A histidine on one of the target's helices lay at the centre of this site, touched by both chains of the starting antibody Fv. The target was the manganese transport regulator from Bacillales. All structures and binding effects were computed with a model, and none was measured.

Target sequence: MVISANKEKYLIEIYSNQDNEGYTRVSDLAKSLQVSVPSVSKMAKKLKDEELIEFQRYKMIKLTEKGEEVCKHLLENRHVLVQFLRYIGVDEDKVENEVKSIENTFSRDVIHLIDRFLKNTSME

Starting design: VH: QVQLVQSGAEVKKPGASVKVSCKASGYTSTKLIIEWVRQAPRQGLEWMGEISMDKGTTRLNQKFKDRVTMTRDTSTSTVYMELSSLRSEDTAVYYCARRAPGIDTYYWGQGTLVTVSS VL: DIVMTQTPLSLSVTPGQPASISCRSSQSLRDKYGLSSLYWYLHKPGQPPQLLIYEALLRESGVPDRFSGSGSGTDFTLKISRVEAEDVGVYYCMQRLQTPYTFGGGTKVEIK

Here is the predicted structure of the unmutated complex.
């Protein structure tokens, strides 16, 4: 199947919790995601098998170049959708849940068209 | 092309007020947020506040809260920043910049030099 | 207020060589969407500031791909893979997580 919302959640959290050398501790990730360390280790093995991370020592994670590119793409798409939902008047307290509901549904082409729409409307 | 055109340079005495205008041309949308940023000589950038074009609501930096007023005229797509009780420290180039709600793309005015001297 | 600290204060770079600018915030800039509200601007002489990087990571339309942003939370980096003469100016980081929005002190980049 395609990249799941749960895998996306992990990739963004790994990127968000990187130290200055690009490493993320499994324990910090578990705390941030509010899940158990074994759950983090299980998902990390899946992400490593997909070549999205390097699992250095069993408590340290680093995104690969492929993993970084996937993560930046996901964050870019999320940013477009957040801007879109705000533009159409979705209440700020609902935007997060709505974005998470739809961010894996739209194709890359649709996200691009939404972005183009927003930029054209801003310029009128 | 979208442009923000600011009013011209001003020379003011301490204690006076200055009102700088910023006109958004190239469109007539009222879904804009206009921000004001200044830079004093040999200093960094400082955010002063923002105004929503369609709602007229403002968020102001507390440093300037009692001295800065922001207003807008939706019919001309123009915002105004008025700074009162001017001090020599207020000598700076004042920039307006715009973004739409939820959009982080910035467009900047050309800047307005305000000189405060006795 | 969120304090933004930039290093170095200035860089003198040989054309074609990389440059790296650091920015640190006094508190986390991470929002609920997983993005960090950190922005990089270039202020070239005689021009208004120009947005380069938004949300710490994302390159503004029209900005060359030699510019990249990284980091999250409190520690951020702007990298220029190969500095060109047109990159001269003062670089600022800015947080937009909470008002008042605040800038770093700036990093002047020069060609030597």
């Amino acid at each position: 199947m395609v990249i799941s919302a749960n895998k996306e959640k992990y990739l963004i959290e790994i990127y968000s919790n990187q130290d200055n050398e690009g490493y993320t501790r499994v324990s910090d990730l578990a705390k941030s995601l509010q899940v158990s360390v074994p759950s983090v280790s299980k998902m990390a093995k899946k992400l490593k098998d997909e070549e999205l991370i390097e699992f250095q020592r069993y408590k340290m994670i680093k995104l690969t170049e492929k993993g970084e590119e996937v993560c930046k793409h996901l964050l870019e798409n999320r940013h477009v959708l957040v801007q879109f939902l705000r533009y159409i008047g979705v209440d700020e307290d609902k935007v997060e849940n709505e974005v998470k509901s739809i961010e894996n549904t739209f194709s890359r082409d649709v996200i691009h068209l939404i972005d183009r729409f927003l930029k054209n409307t801003s310029m009128e | 092309q979208v442009q923000l055109v600011q009013s011209g340079a001003e020379v003011k005495k301490p204690g006076a007020s200055v009102k700088v205008s910023c006109k958004a041309s190239g469109y007539t949308s009222t879904k804009l947020i206009i921000e004001w940023v200044r830079q004093a000589p040999r200093q960094g950038l400082e955010w002063m506040g923002e105004i929503s074009m369609d709602k007229g609501t403002t968020r102001l930096n507390q440093k300037f809260k009692d001295r800065v007023t922001m207003t807008r005229d939706t019919s001309t797509s123009t915002v105004y920043m008025e700074l009162s009780s001017l001090r020599s420290e207020d000598t700076a180039v004042y920039y307006c910049a715009r973004r739409a709600p939820g959009i982080d793309t910035y467009y900047w005015g050309q800047g307005t030099l305000v000189t405060v001297s006795s | 207020d969120i304090v933004m600290t930039q290093t170095p204060l200035s860089l003198s770079v040989t054309p074609g060589q990389p440059a790296s600018i650091s920015c640190r915030s006094s508190q986390s800039l991470r929002d609920k969407y997983g993005l960090s509200s950190l922005y990089w601007y270039l202020h070239k002489p005689g021009q208004p500031p120009q947005l380069l990087i938004y949300e710490a990571l994302l390159r503004e339309s029209g900005v060359p791909d030699r510019f990249s942003g990284s980091g999250s939370g409190t520690d951020f980096t702007l990298k220029i893979s190969r500095v060109e003469a047109e990159d001269v100016g003062v670089y600022y980081c800015m947080q937009r997580l909470q008002t008042p929005y605040t800038f770093g002190g700036g990093t002047k980049v020069e060609i030597k």

Numbering ran sequentially along each chain, not by an antibody scheme. Antibody residues are marked heavy or light, and unmarked residues, such as the central His79, belong to the target. Each mutant was built from the best design so far, called the reference, and compared with it.

## Mutant 1: light Y54N and E55L

Light Tyr54 in the framework and light Glu55 in CDR-L2 both rested against His79. With Y54N and E55L, the mutant scored level with the reference and was not kept. The leucine still packed against His79, while the shorter asparagine hardly reached it, suggesting that neither the ring nor the charge was essential.

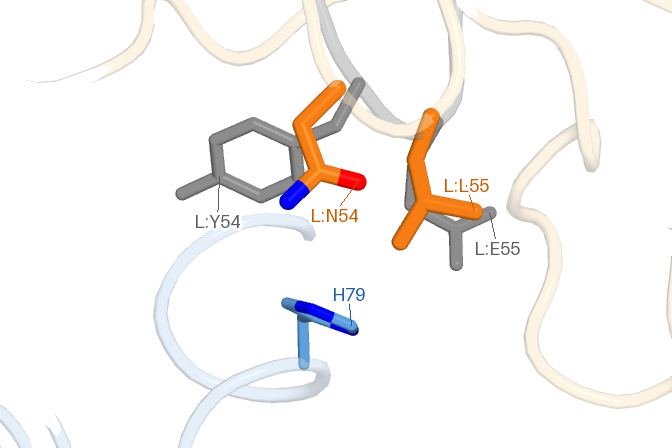
Light E55L and Y54N beside His79, with old side chains gray, new ones orange and target residues blue. Each close-up shows one of several predicted models, with close polar atoms joined by dashes; the text goes by what most predictions agree on, which may be fewer bonds.

## Mutant 2: heavy K31V and D104H

Heavy Lys31 in CDR-H1 lay against Tyr87, and heavy Asp104 in CDR-H3 hydrogen-bonded to His79. After K31V and D104H, predicted affinity fell sharply, and both were discarded. The complex could not be modelled with confidence, so no contacts were available to explain the loss or apportion it.

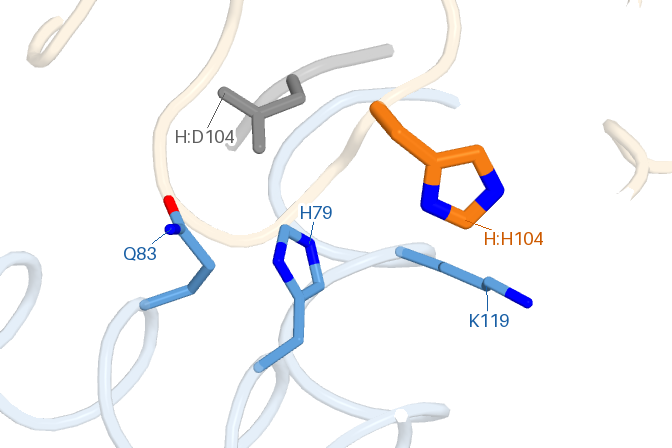
Heavy D104H with target His79, Gln83 and Lys119.

## Mutant 3: heavy K31R and light Y33V

Heavy K31R altered the lysine beside Tyr87. Light Y33V replaced a CDR-L1 tyrosine that touched Val82, Val95 and Glu96 and bonded through its backbone to Arg78. The modelled interaction got stronger, and this mutant became the reference.

Heavy Arg31 retained the packing and added a hydrogen bond to the Tyr87 backbone, as suits a long side chain rich in donors. Light Val33 preserved the tyrosine's contacts. Nearby, heavy Ala100 met Tyr87 and light Leu35 met Arg78. Better engagement of Tyr87 was a plausible cause, though this pair alone could not establish it.

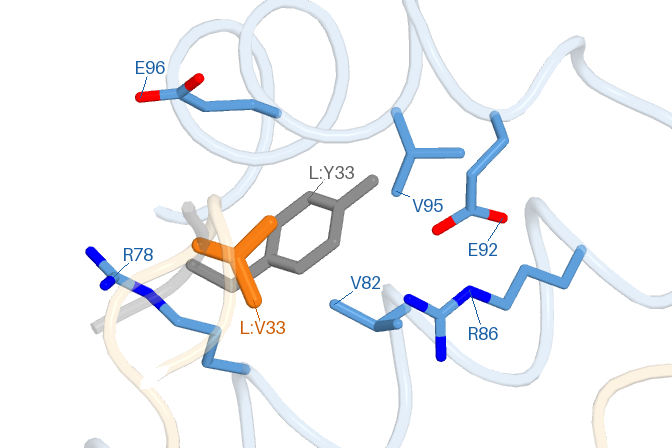
Light Y33V with target Arg78, Val82, Val95 and Glu96.

## Mutant 4: light L57F and L58M

In CDR-L2, light Leu57 touched Tyr15 and Lys72, and light Leu58 touched Lys72 and Glu76. The mutant carrying L57F and L58M scored above the reference and replaced it.

Light Phe57 now spanned Tyr15, Lys72, Leu75 and Glu76, while light Met58 lay along Leu75, Glu76 and His79. A broad ring and a flexible chain probably covered this helical surface better, since even lysine and glutamate offer nonpolar stems. The gain belonged to the pair, and came despite lost contacts elsewhere with Arg78, Gln83 and Tyr87.

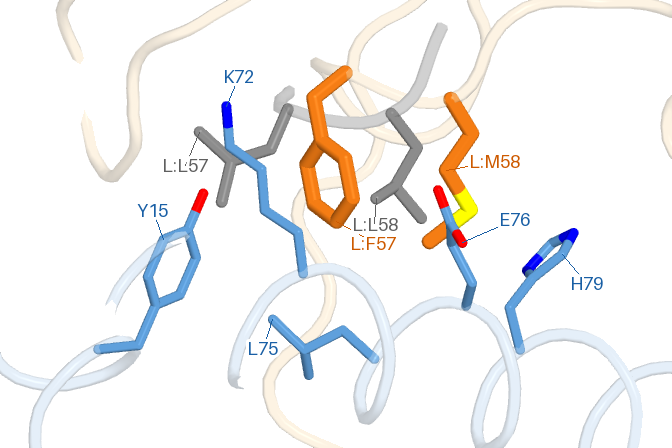
Light L57F and L58M with target Tyr15, Lys72, Leu75, Glu76 and His79.

## Mutant 5: light R30Q and V33Y

Light Arg30 formed a salt bridge with Glu13 and touched Ser16; light Val33 contacted Arg78, Val82 and Glu96. The predicted effect of R30Q with V33Y was neutral, so the reference stood. The glutamine hydrogen-bonded to the side chain and backbone of Ser16, and the tyrosine reached Val95 and bonded to the Glu96 backbone. These additions may have offset the missing salt bridge.

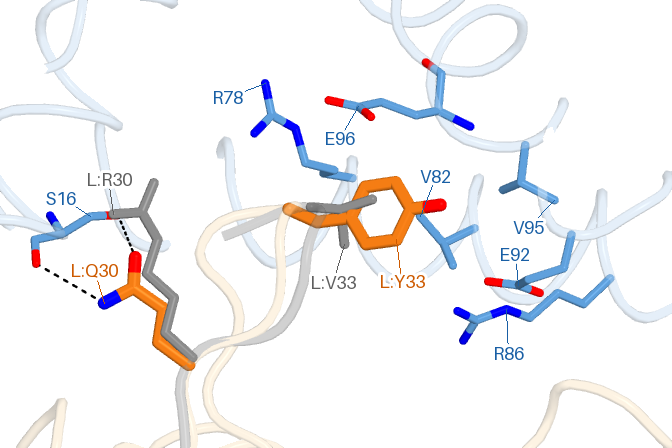
Light V33Y and R30Q with target Ser16, Arg78, Val82, Val95 and Glu96.

## Mutant 6: heavy R98H and light M58W

Heavy Arg98 in CDR-H3 donated hydrogen bonds to the backbone of Ser122 and Glu124, while light Met58 covered Leu75, Glu76 and His79. Together, R98H and M58W made the modelled interaction much weaker, and neither was retained.

The histidine only grazed Ser122. The tryptophan missed His79, and neighbouring light Phe57 lost Leu75 and Glu76. Too little reach at one position, too much bulk at the other, or both could have been responsible.

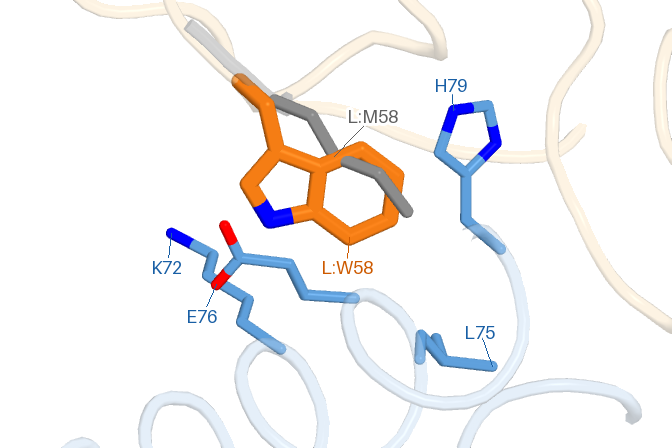
Light M58W with target Lys72, Leu75, Glu76 and His79.

## Mutant 7: heavy R31F and light R30Q

Heavy R31F replaced the arginine bonded to the Tyr87 backbone, and light R30Q the one contacting Glu13 and Ser16. This mutant scored below the reference and was set aside.

Phenylalanine packed against Tyr87, but its ring could not donate the hydrogen bond, and the glutamine this time scarcely met Ser16. Heavy Ala100 also lost Tyr87, and heavy Val2 lost Glu124. Light R30Q had been tolerated in mutant 5, which cast suspicion on heavy R31F without isolating it.

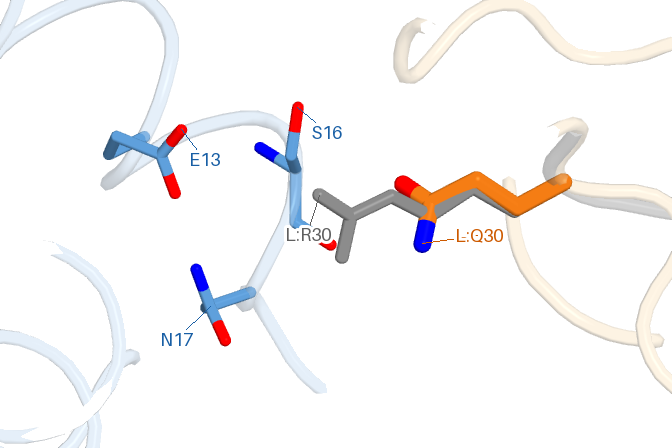
Light R30Q with target Glu13, Ser16 and Asn17.

## Mutant 8: heavy P101S and light M58F

Heavy Pro101 in CDR-H3 merely brushed Arg86 and Tyr87, whereas light Met58 lay against Leu75, Glu76 and His79. Combining P101S and M58F had a strongly negative predicted effect, leaving the reference in place.

The serine remained as peripheral as the proline. Light Phe58 missed His79, as tryptophan had, and light Phe57 again lost Glu76. The bond from light Asp75 to Asn20 also disappeared. The recurring pattern suggested that a rigid ring fitted poorly where methionine could bend.

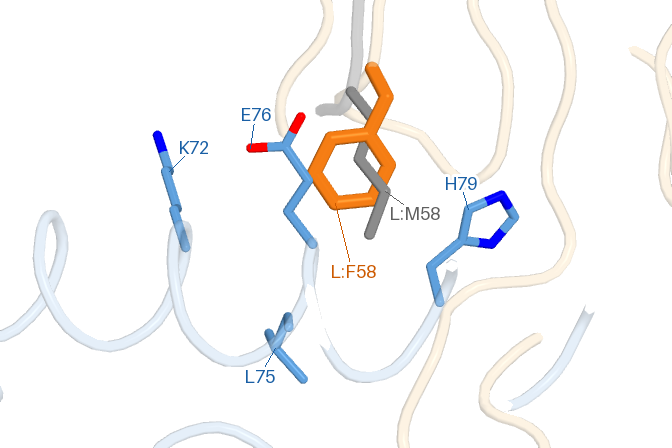
Light M58F with target Lys72, Leu75, Glu76 and His79.

## Mutant 9: light G34D

Light Gly34 in CDR-L1 made only glancing contact with Ser16 and Leu75. Predicted affinity rose with G34D, which was carried into the new reference. The aspartate packed against Ile12 and formed a salt bridge with Arg78. Placing a carboxylate beside that positive charge, where there had been no side chain, probably outweighed the contacts lost at Glu124 and Asn20.

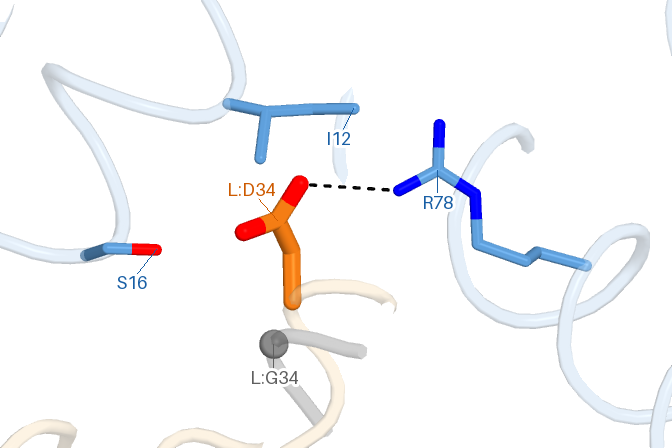
Light G34D with target Ile12, Ser16 and Arg78.

## Mutant 10: light V33Y

Light Val33 touched Val82 and Glu96 and bonded through its backbone to Arg78. On its own, V33Y left predicted affinity about the same, and valine stayed. The tyrosine kept the backbone bond and added packing on Arg78 and Val95, while light Met58 lost Leu75. The near equivalence of the two side chains hinted that heavy K31R had driven the gain in mutant 3.

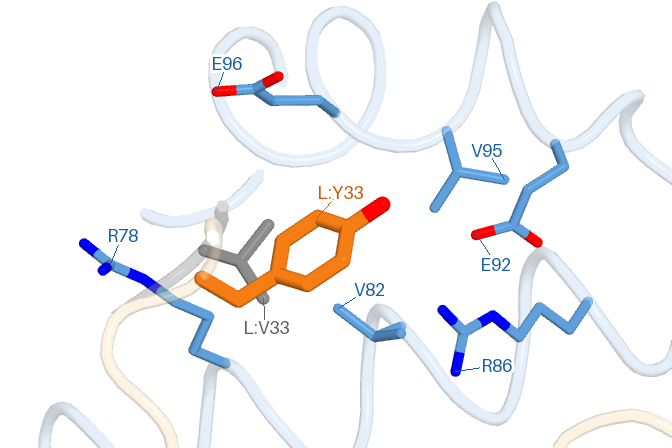
Light V33Y with target Arg78, Val82, Val95 and Glu96.

## Mutant 11: heavy T28Q and I103L

Heavy Thr28 in CDR-H1 skimmed Glu124, and heavy Ile103 in CDR-H3 sat against Leu118 and Ser122. By the score, the mutant with T28Q and I103L was neither superior nor inferior, and it was not adopted. The glutamine found no lasting partner. The leucine kept the isoleucine's contacts and added Gln83, but heavy Gly102 lost its backbone bond to that residue, apparently an even trade.

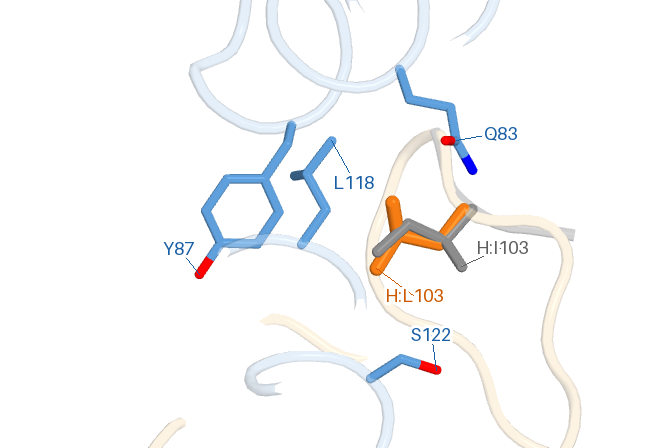
Heavy I103L with target Gln83, Tyr87, Leu118 and Ser122.

## Mutant 12: light Y54F

Light Y54F removed the hydroxyl from a tyrosine resting on His79. The modelled interaction was essentially unchanged, and the reference was retained. Phenylalanine made the same contact, so the hydroxyl seemed to contribute little.

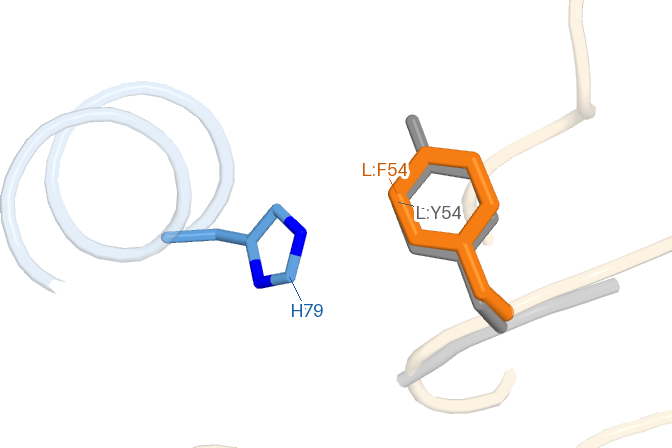
Light Y54F with target His79.

## Mutant 13: heavy R31K and light F57D

Heavy Arg31 bonded to the Tyr87 backbone, and light Phe57 covered Tyr15, Lys72, Leu75 and Glu76. With R31K and F57D, the mutant scored far below the reference and was dropped.

The lysine preserved the backbone bond. The aspartate hydrogen-bonded to Tyr15 but gave up all the ring's packing and brought a negative charge near Glu76. Light F57D was therefore the likelier cause, although heavy R31K may have contributed.

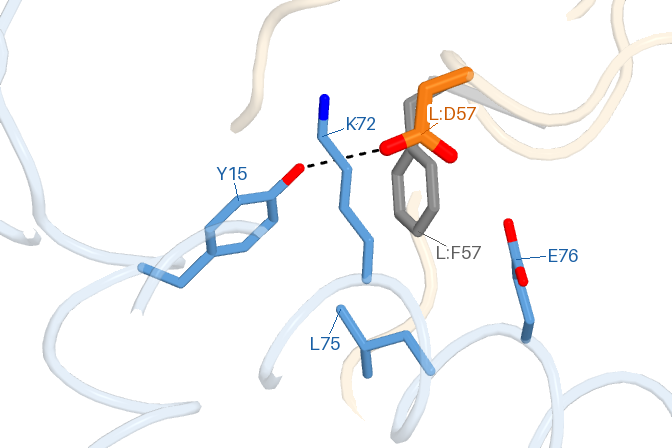
Light F57D with target Tyr15, Lys72, Leu75 and Glu76.

## Mutant 14: heavy P101S

Heavy Pro101 lay just within reach of Gln83, Arg86 and Tyr87. Alone, P101S had a negligible predicted effect and was not kept. The serine only brushed Tyr87, and the backbone bond to Gln83 passed from heavy Gly102 to heavy Asp104. Although seen on a later reference, this tolerance pointed to light M58F as the main liability in mutant 8.

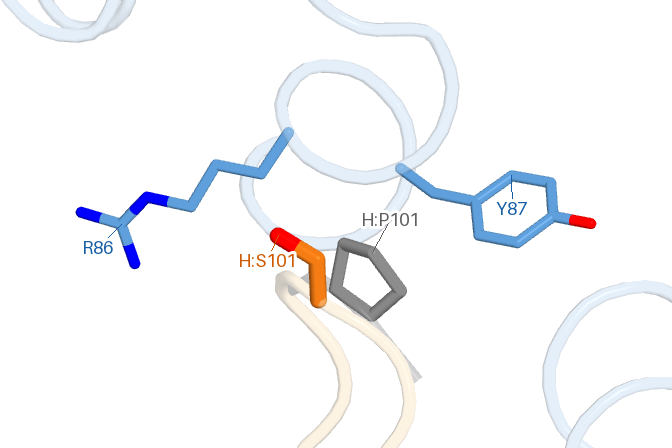
Heavy P101S with target Arg86 and Tyr87.

## The final design and the target's preferences

The best design was mutant 9, which carried heavy K31R and light Y33V, G34D, L57F and L58M. It scored far above the start, and its interface was predicted with confidence.

Final design: VH: QVQLVQSGAEVKKPGASVKVSCKASGYTSTRLIIEWVRQAPRQGLEWMGEISMDKGTTRLNQKFKDRVTMTRDTSTSTVYMELSSLRSEDTAVYYCARRAPGIDTYYWGQGTLVTVSS VL: DIVMTQTPLSLSVTPGQPASISCRSSQSLRDKVDLSSLYWYLHKPGQPPQLLIYEAFMRESGVPDRFSGSGSGTDFTLKISRVEAEDVGVYYCMQRLQTPYTFGGGTKVEIK

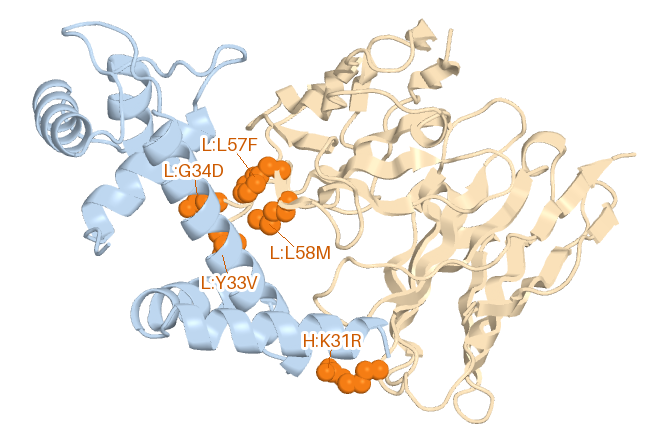
The whole final complex, with the target pale blue, the binder pale orange and side chains that differ from the start as orange spheres.

The predictions favored nonpolar cover for the helix from Lys72 to His79, with an aromatic ring at light 57 and a flexible methionine at light 58. They also favored an acid at light 34 facing Arg78, and a long hydrogen-bond donor such as arginine at heavy 31 for the Tyr87 backbone. Light Arg30 paired with Glu13, and an aliphatic side chain at heavy 103 covered Leu118. Light 33, which bonded through its backbone, tolerated the alternatives tried, as did light 54, light 55 and heavy 101.

The changes to avoid were inferred from paired mutations and so were less certain. The predictions argued most clearly against aromatic rings at light 58 and aspartate at light 57, and more tentatively against nonpolar side chains at heavy 31 and histidine at heavy 98 or heavy 104.